Mutating a minibinder against a Tlde1 domain-containing protein

The target is a Tlde1 domain-containing protein from Pseudomonadota, with this sequence: MTWTYSQSTGELSENGRLVGKGYSGTQGGRNNPAMQSVPNIGPIPQGTYTIGAPHDTTTHGPYVMRLTPIPGSVTFGRNGFLIHGDNRRHDASQGCIIMGPQIRQKIWASGDHRLQVTK

The starting binder has this sequence: SEEEEEFDEQAIEEAIEQAEREIRQNPGSYYYDWDMAYLIEQLRRARRAGDRRRTRLYYRMLRRMLRDGAWPQ

A model of the two together, with the target as the first chain:
Amino acid sequence: MTWTYSQSTGELSENGRLVGKGYSGTQGGRNNPAMQSVPNIGPIPQGTYTIGAPHDTTTHGPYVMRLTPIPGSVTFGRNGFLIHGDNRRHDASQGCIIMGPQIRQKIWASGDHRLQVTK
Amino acid sequence: SEEEEEFDEQAIEEAIEQAEREIRQNPGSYYYDWDMAYLIEQLRRARRAGDRRRTRLYYRMLRRMLRDGAWPQ
């Protein structure tokens, strides 16, 4: 089973079935594949990531999962990607994937810890 | 250094009540419907379990949400 996140739509799918919607990136980079190389503005770069176990943080809230690019990935020098929750202003991302907590729990409970980020 | 060595049960209850009021006033929001509501449930679960470390962590998170309305950048 494979999770897929679309940069342009923010849609998250499990084996091609739409599960939920979030966002990645800020300002003109939010959900903009053309800006994926722009640090702190563009969405999470296209590629394959391993999804890490959830943990609670004071900086990004509860149930945060690290996204680690697989070896050989091109991330344009960007790093520190997470899946975490939103904020009141709906501008919680500088490149992390923002997704609701029920969806974050579903991802981890699925046992499939691989994420494809596509255009 | 932290000035509060033990958590204050009344302060926790007041924070939960404030958060629940904000949720009722802001229906349909990912922030209020999902993340704030989720955090309240985790805080309640930690309290019932006697888990002081998680209780303190979730209380601090809830206070931050109520104060700032956002995770810091």

None of these binders has been made or tested, and all structures and binding effects are computed predictions.

The first trial makes the binder mutations Tyr38→Asp, Gly69→Ser and Ala70→Ser. Tyr38 rests on target Pro62, Tyr63 and Pro101, Gly69 shares a backbone hydrogen bond with target Arg88, and Ala70 touches target Asn87. The set is predicted to reduce affinity relative to the starting design, which remains the current lead. No reliable pose emerges. A carboxylate probably suits the nonpolar proline rings poorly, although the serines may contribute.

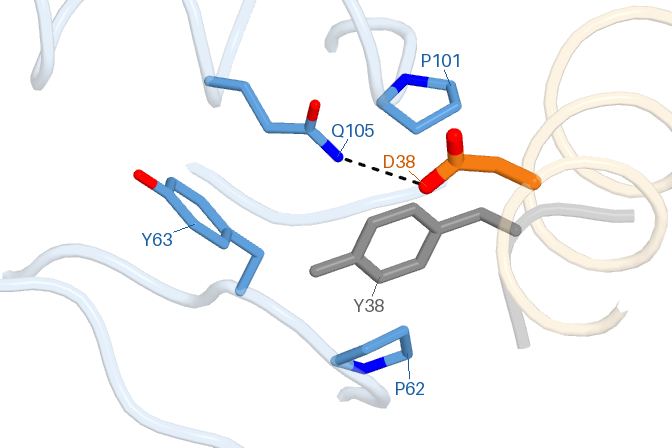
Tyr38→Asp beside target Pro62, Tyr63, Pro101 and Gln105, with the old side chain gray, the new one orange and target residues blue. Dashes in these pictures mark polar contacts in a single prediction; the text follows the consensus of the predictions, so the two can differ.

The second trial combines Leu57→Phe and Trp71→Ile. Leu57 grazes target Asp56 and Thr58, while Trp71 covers target His60, Gly61 and Pro62 and hydrogen-bonds to the Asp86 backbone. Computed binding is essentially unaltered, and neither mutation is kept. The pose shifts: Phe57 meets target Asp56, and the Ile71 backbone bonds to target Thr59 and His60. Binder Gly69 and Gln73 lose their hydrogen bonds, so gains and losses may cancel.

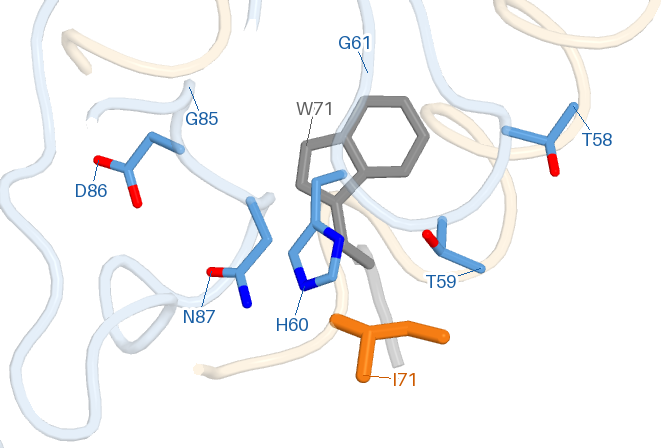
Trp71→Ile with target Thr58 to Gly61 and Gly85 to Asn87.

The third trial introduces Glu22→Asp, Tyr31→Phe and Ala70→Val. Glu22 brushes target Arg88, Tyr31 lies against target Asn87 and Arg88, and Ala70 touches Asn87. With these mutations, the modelled complex is about as stable as before, and the current lead stands. Asp22 forms a salt bridge with target Arg88, Phe31 moves to a patch including target Lys21, His90 and Met99, and Val70 adds target His60. These extra contacts bring no evident advantage.

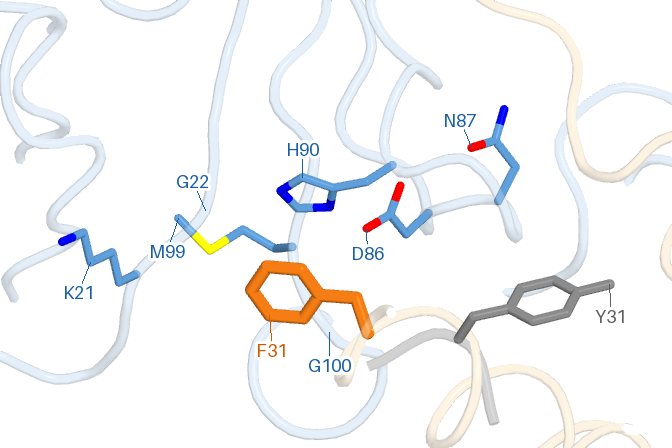
Tyr31→Phe among target Lys21, Gly22, Asp86, Asn87, His90, Met99 and Gly100.

The fourth trial makes Gly28→Ala, Tyr32→Lys and Ala70→Leu. Gly28 has no steady contact, Tyr32 hydrogen-bonds to target Arg88, and Ala70 adjoins target Asn87. Together they are predicted to enhance affinity, and the variant becomes the current lead. Leu70 reaches target Arg89, Lys32 only skims target Pro101, and binder Trp34 moves over to target Asn87 and Arg88. The longer leucine may cover the arginine's aliphatic stem, while Ala28, still without contacts, may steady its helix. Their shares cannot be separated.

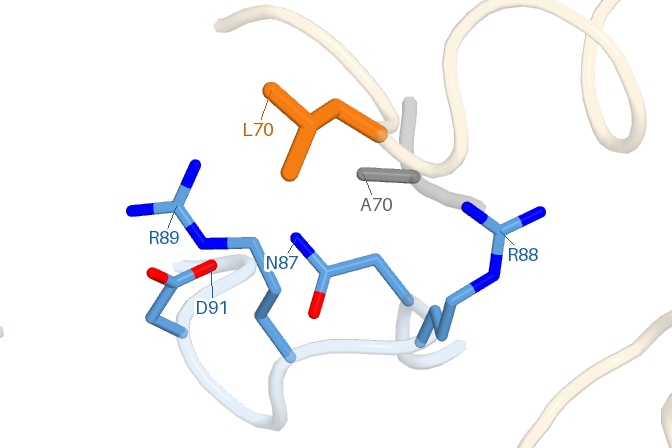
Ala70→Leu near target Asn87, Arg88, Arg89 and Asp91.

The fifth trial brings Trp34→Gln, Met61→Ile and Met65→Lys. Trp34 leans on target Asn87 and Arg88, Met61 spans target Asp56, Thr57, Gly61 and Pro62, and the Met65 backbone bonds to target Arg88. The computed result is tighter binding, and all three join the current lead. Gln34 meets target Pro101, Ile61 trades target Pro62 for Thr58, and Lys65 hydrogen-bonds to the backbone of target Asp86. Lysine offers a donor that methionine's side chain lacks, and the stiffer isoleucine may seat more firmly.

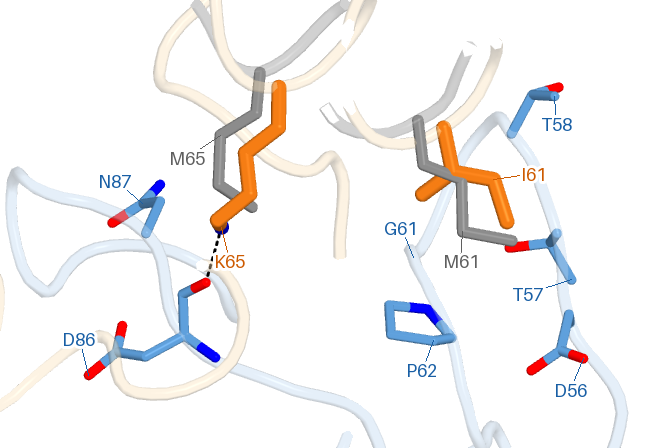
Met61→Ile and Met65→Lys with target Asp56 to Thr58, Gly61, Pro62, Asp86 and Asn87.

The sixth trial combines Ser29→Lys, Leu39→Asp and Gly69→Tyr. Ser29 lies at the edge of target Arg88, Gly69 bonds to that residue's backbone, and Leu39 touches target Pro62. Should the binder acquire these mutations, the complex is expected to be far less stable, so they are dropped. The model cannot place the binder with confidence. Aspartate against a proline ring is a plausible cause, as are a lysine near the arginine and a bulky ring in the binder's loop.

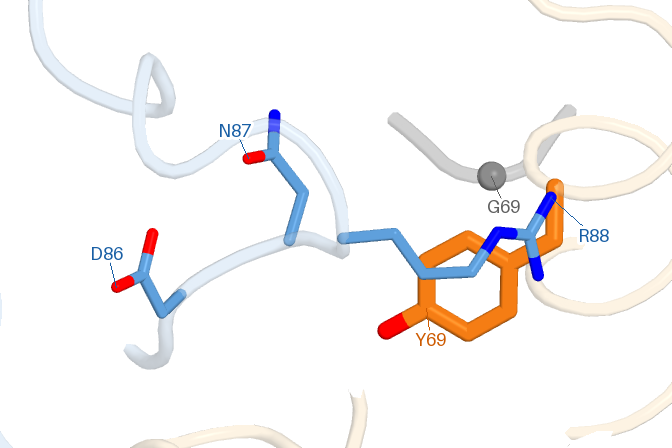
Gly69→Tyr, laid onto the earlier design's pose, near target Asp86, Asn87 and Arg88.

The seventh trial makes Tyr38→Gln, Leu39→Trp and Leu70→His. Tyr38 covers target Pro62, Tyr63, Pro101 and Gln105, Leu39 adjoins Pro62, and Leu70 touches target Asn87 and Arg89. Compared with the current lead, the variant is predicted to reduce affinity sharply and is set aside. Its pose is undetermined. Glutamine lacks tyrosine's broad aromatic face, and tryptophan may overfill the neighboring space.

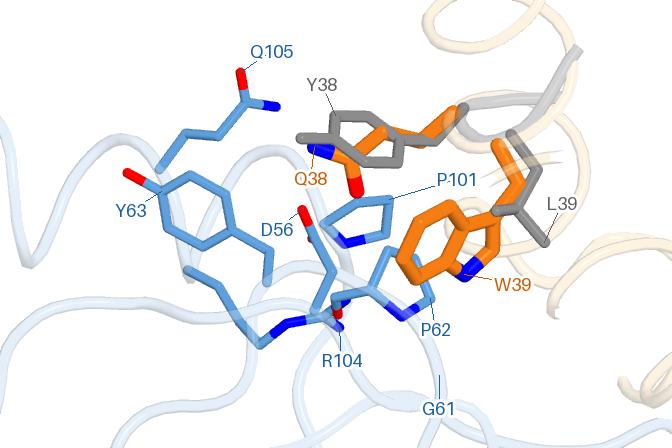
Tyr38→Gln and Leu39→Trp, laid onto the earlier design's pose, with target residues including Pro62, Tyr63 and Pro101.

The eighth trial introduces Arg64→Ile, Lys65→Met and Leu70→Gln. Arg64 grazes target Thr58 and Thr59, Lys65 bonds to the backbone of target Asp86, and Leu70 rests on target Asn87 and Arg89. Weaker binding is computed, and the current lead is retained. Ile64 settles against target Thr58, but Met65 and Gln70 hold no steady contact. The added packing apparently fails to repay the lost lysine bond and leucine contacts.

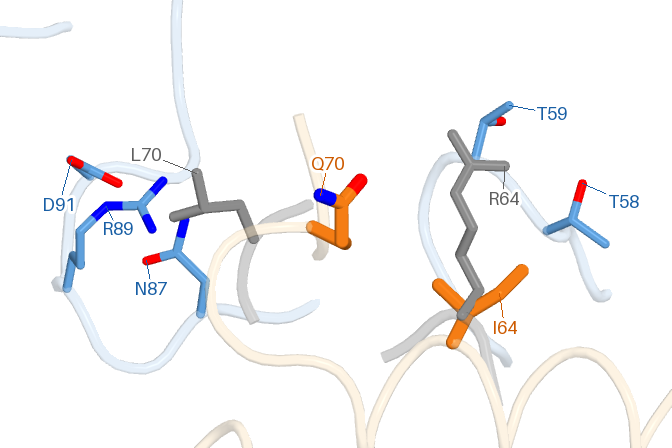
Leu70→Gln and Arg64→Ile with target Thr58, Thr59, Asn87, Arg89 and Asp91.

The ninth trial pairs Gly69→Leu with Trp71→Ile. Gly69 has its backbone bond to target Arg88, while Trp71 touches target Thr59 to Gly61 and Asn87 and bonds to the Asp86 backbone. With this pair, the modelled complex is more stable, and it becomes the current lead. Leu69 has no steady partner, but Ile71 lies along target Thr59 and His60, bonding to both through its backbone. Binder Arg64 also bonds to the backbone of target Thr58. A β-branched residue may favor this extended pairing, although the same mutation brought no net gain alongside Phe57 in the second trial.

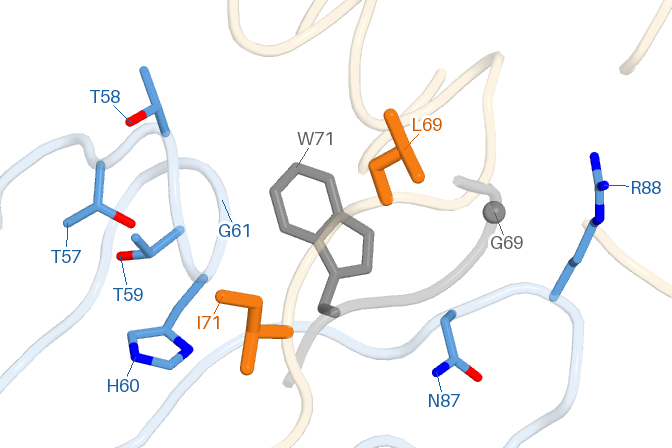
Trp71→Ile and Gly69→Leu with target Thr57 to Gly61, Asn87 and Arg88.

The tenth trial makes Tyr31→Asp, Lys32→Tyr and Ala37→Glu. Of the old residues, only Lys32 has a steady contact, with target His90. The set is predicted to lower affinity and is not kept. Asp31 meets target Gly100, Tyr32 lies on target Asn87 and Arg88, and Glu37 finds no partner. Binder Asp33 loses target Asp86 and Asn87, and binder Asp35 loses target Pro62, suggesting that the new ring displaces its neighbors.

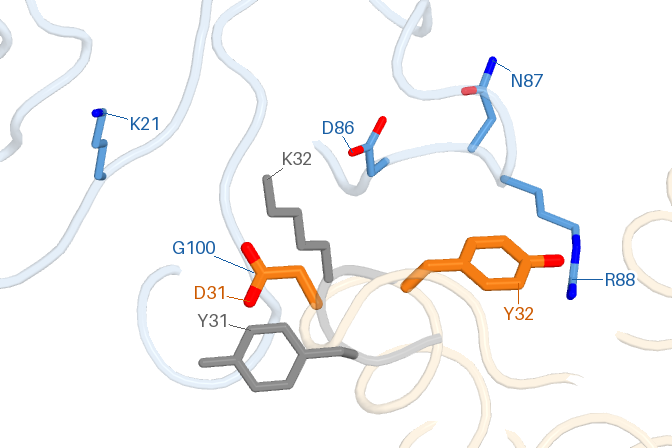
Lys32→Tyr and Tyr31→Asp, with the old binder laid onto the new pose, near target Lys21, Asp86 to Arg88 and Gly100.

The eleventh trial combines Lys32→Tyr and Leu57→Phe, whose old side chains touch target His90 and Asp56 respectively. Computed binding is much weaker, leaving the current lead in place. Phe57 spreads over target Asp56 to Thr58, and Tyr32 again takes target Asn87 and Arg88. Binder Asp33 and Asp35 lose the same contacts as before, which points to the tyrosine for that rearrangement, though not necessarily for the whole penalty.

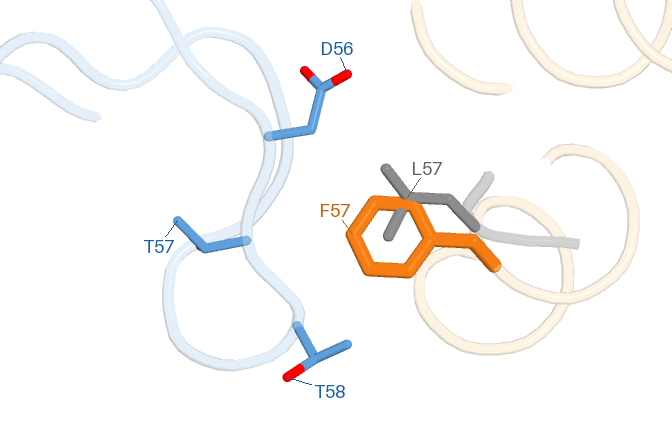
Leu57→Phe against target Asp56, Thr57 and Thr58.

The twelfth trial brings Arg54→Leu, Ile71→Tyr and Gln73→Ser. Arg54 skims target Asp56, and Ile71 pairs with target Thr59 and His60. In the current lead, Gln73 hydrogen-bonds to target His60 and the Gly80 backbone, and its own backbone bonds to target Ala92, Gln94 and Cys96. Once mutated, the binder is expected to form a far less stable complex, and the variant is discarded. None of the new residues holds a steady contact. Serine is probably too short to replace glutamine, and tyrosine may not fit where isoleucine lies.

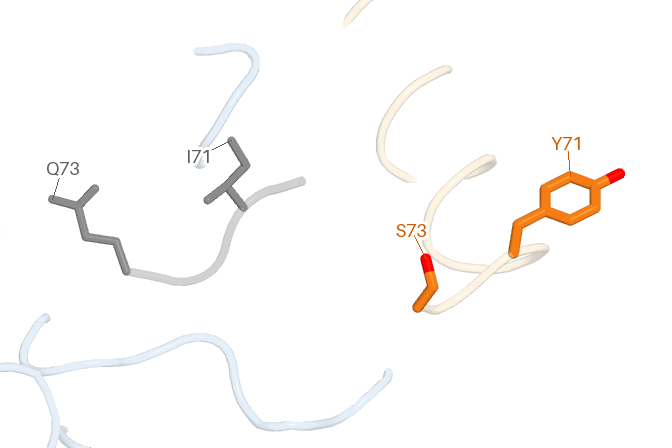
Gln73→Ser and Ile71→Tyr, with the old binder laid onto the new pose and no target residue close enough to draw.

The thirteenth trial makes Glu22→Ile, Asp33→Asn and Ile61→Lys. Glu22 now forms a salt bridge with target Arg88, Asp33 touches target Asp86 and Asn87, and Ile61 sits on target Asp56 to Thr58 and Gly61. These mutations are predicted to reduce affinity greatly and are not adopted. No dependable pose is found. Removing the salt bridge and placing a charge in a closely packed site are both likely costs.

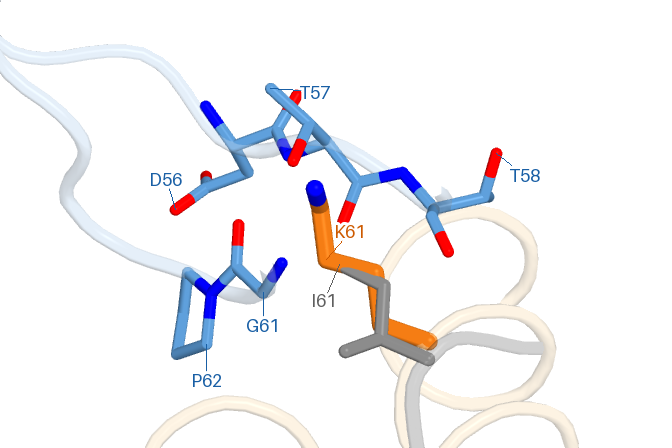
Ile61→Lys, laid onto the earlier design's pose, with target Asp56 to Thr58, Gly61 and Pro62.

The fourteenth trial introduces Tyr38→Asn, Leu70→Tyr and Gln73→Phe. Tyr38 bridges target Pro62 and Pro101, Leu70 brushes target Thr58 to Gly61, and Gln73 holds its hydrogen-bond network. Far weaker binding is computed, and the current lead stands. The binder's placement is uncertain. Asparagine probably covers the prolines poorly, and a phenyl ring cannot make glutamine's side-chain hydrogen bonds.

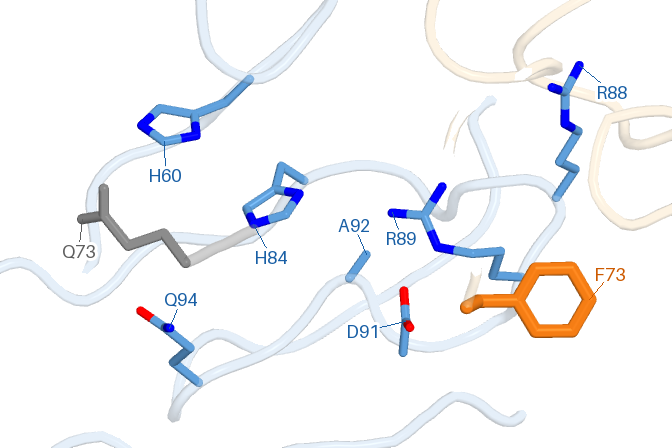
Gln73→Phe, laid onto the earlier design's pose, with target residues including His60, His84, Ala92 and Gln94.

The fifteenth trial pairs Glu9→Pro with Leu57→Phe. Glu9 sits in the binder's first helix without a steady target contact, and Leu57 touches target Asp56. With both mutations, the modelled complex is much less stable, and neither is kept. Phe57 covers target Asp56 to Thr58, while binder Ile61 loses Asp56. So small a change hardly explains the outcome. Proline may disrupt the helix, and phenylalanine, tolerated in the second trial, may suit this pose less well.

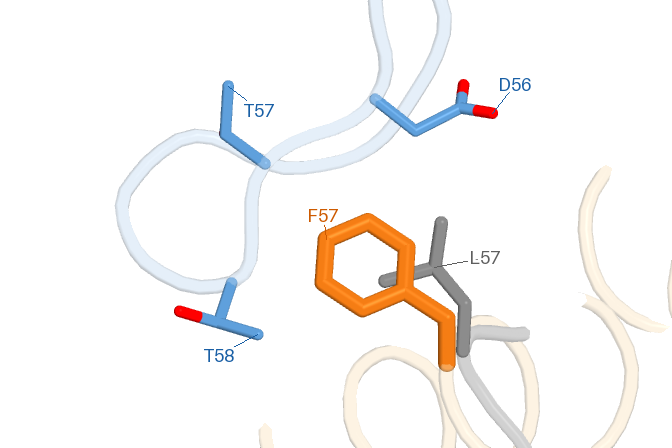
Leu57→Phe beside target Asp56, Thr57 and Thr58.

The sixteenth trial makes Pro72→Leu and Gln73→Thr. Pro72 rests on target Ala92, next to the hydrogen bonds of Gln73. The pair is predicted to reduce affinity steeply, so the current lead is unchanged. The pose shifts, with Leu72 moving to target Arg88 and Arg89 and Thr73 merely grazing Arg88. Proline's rigidity and glutamine's reach probably work together to seat the binder's tail.

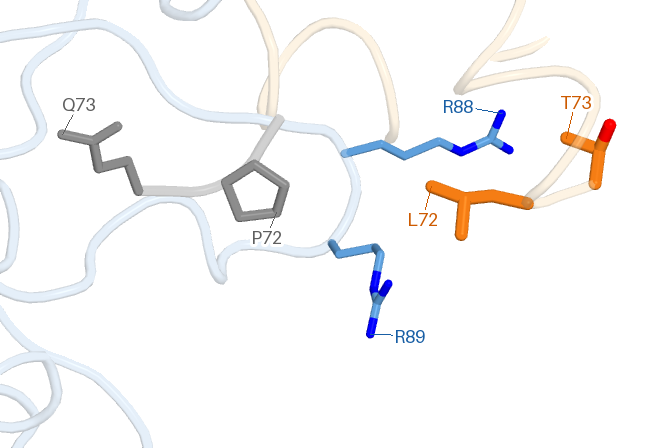
Gln73→Thr and Pro72→Leu, with the old binder laid onto the new pose, near target Arg88 and Arg89.

The seventeenth trial combines Asp33→Ala and Ile71→Glu. Asp33 adjoins target Asp86 and Asn87, and Ile71 runs along target Thr59 and His60. Much weaker binding is computed, and the pair is left out. The model offers no trustworthy pose. Glutamate may be costly to desolvate at the isoleucine's site, though the loss of Asp33 could matter too.

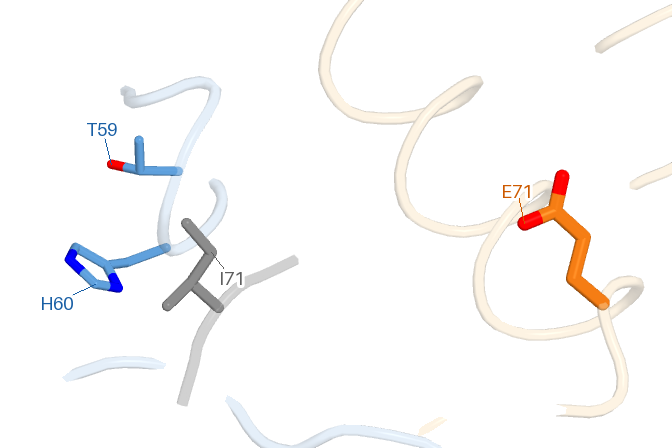
Ile71→Glu, laid onto the earlier design's pose, beside target Thr59 and His60.

The best design overall comes from the ninth trial and carries Gly28→Ala, Tyr32→Lys, Trp34→Gln, Met61→Ile, Met65→Lys, Gly69→Leu, Ala70→Leu and Trp71→Ile. It is predicted to bind far better than the starting design, through a confidently modelled interface.

Its sequence is: SEEEEEFDEQAIEEAIEQAEREIRQNPASYYKDQDMAYLIEQLRRARRAGDRRRTRLYYRILRRKLRDLLIPQ

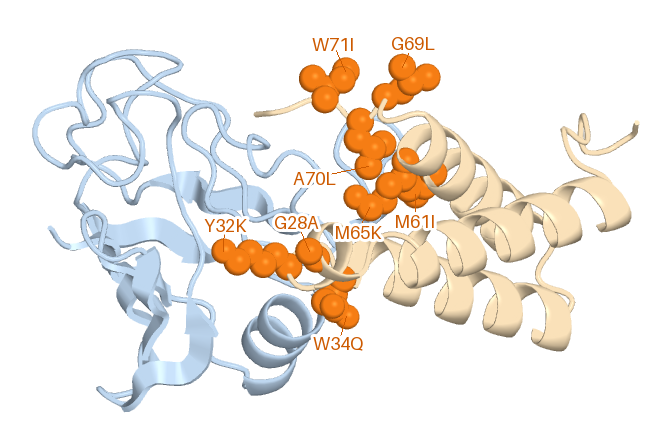
The whole final complex, with the target pale blue, the binder pale orange and side chains that differ from the start as orange spheres.

The predictions favor a binder with nonpolar cover for target Pro62 and Pro101, supplied by Tyr38 and Leu39, and aliphatic residues at binder positions 57 and 61 against target Asp56 to Thr58. They favor a tail in which Ile71 pairs with target Thr59 and His60, Pro72 rests on target Ala92, and Gln73 supplies both side-chain and backbone hydrogen bonds. Around these sites, binder Lys65 and Arg64 donate hydrogen bonds to the target backbone, Tyr58 bonds to target Asp56, and the acidic Glu22, Asp35 and Asp68 pair with target Arg88, Arg104 and Arg89 respectively.

The predictions disfavor variants with smaller polar residues at binder position 38, charges at 39, 61 or 71, a return to tyrosine at 32, proline within the first helix, or replacements for Gln73. Phenylalanine at 57 adds contacts without any predicted gain. Because every trial changes several residues, these preferences are inferences, firmest at positions 38 and 73, where different replacements repeatedly accompany weaker predicted binding.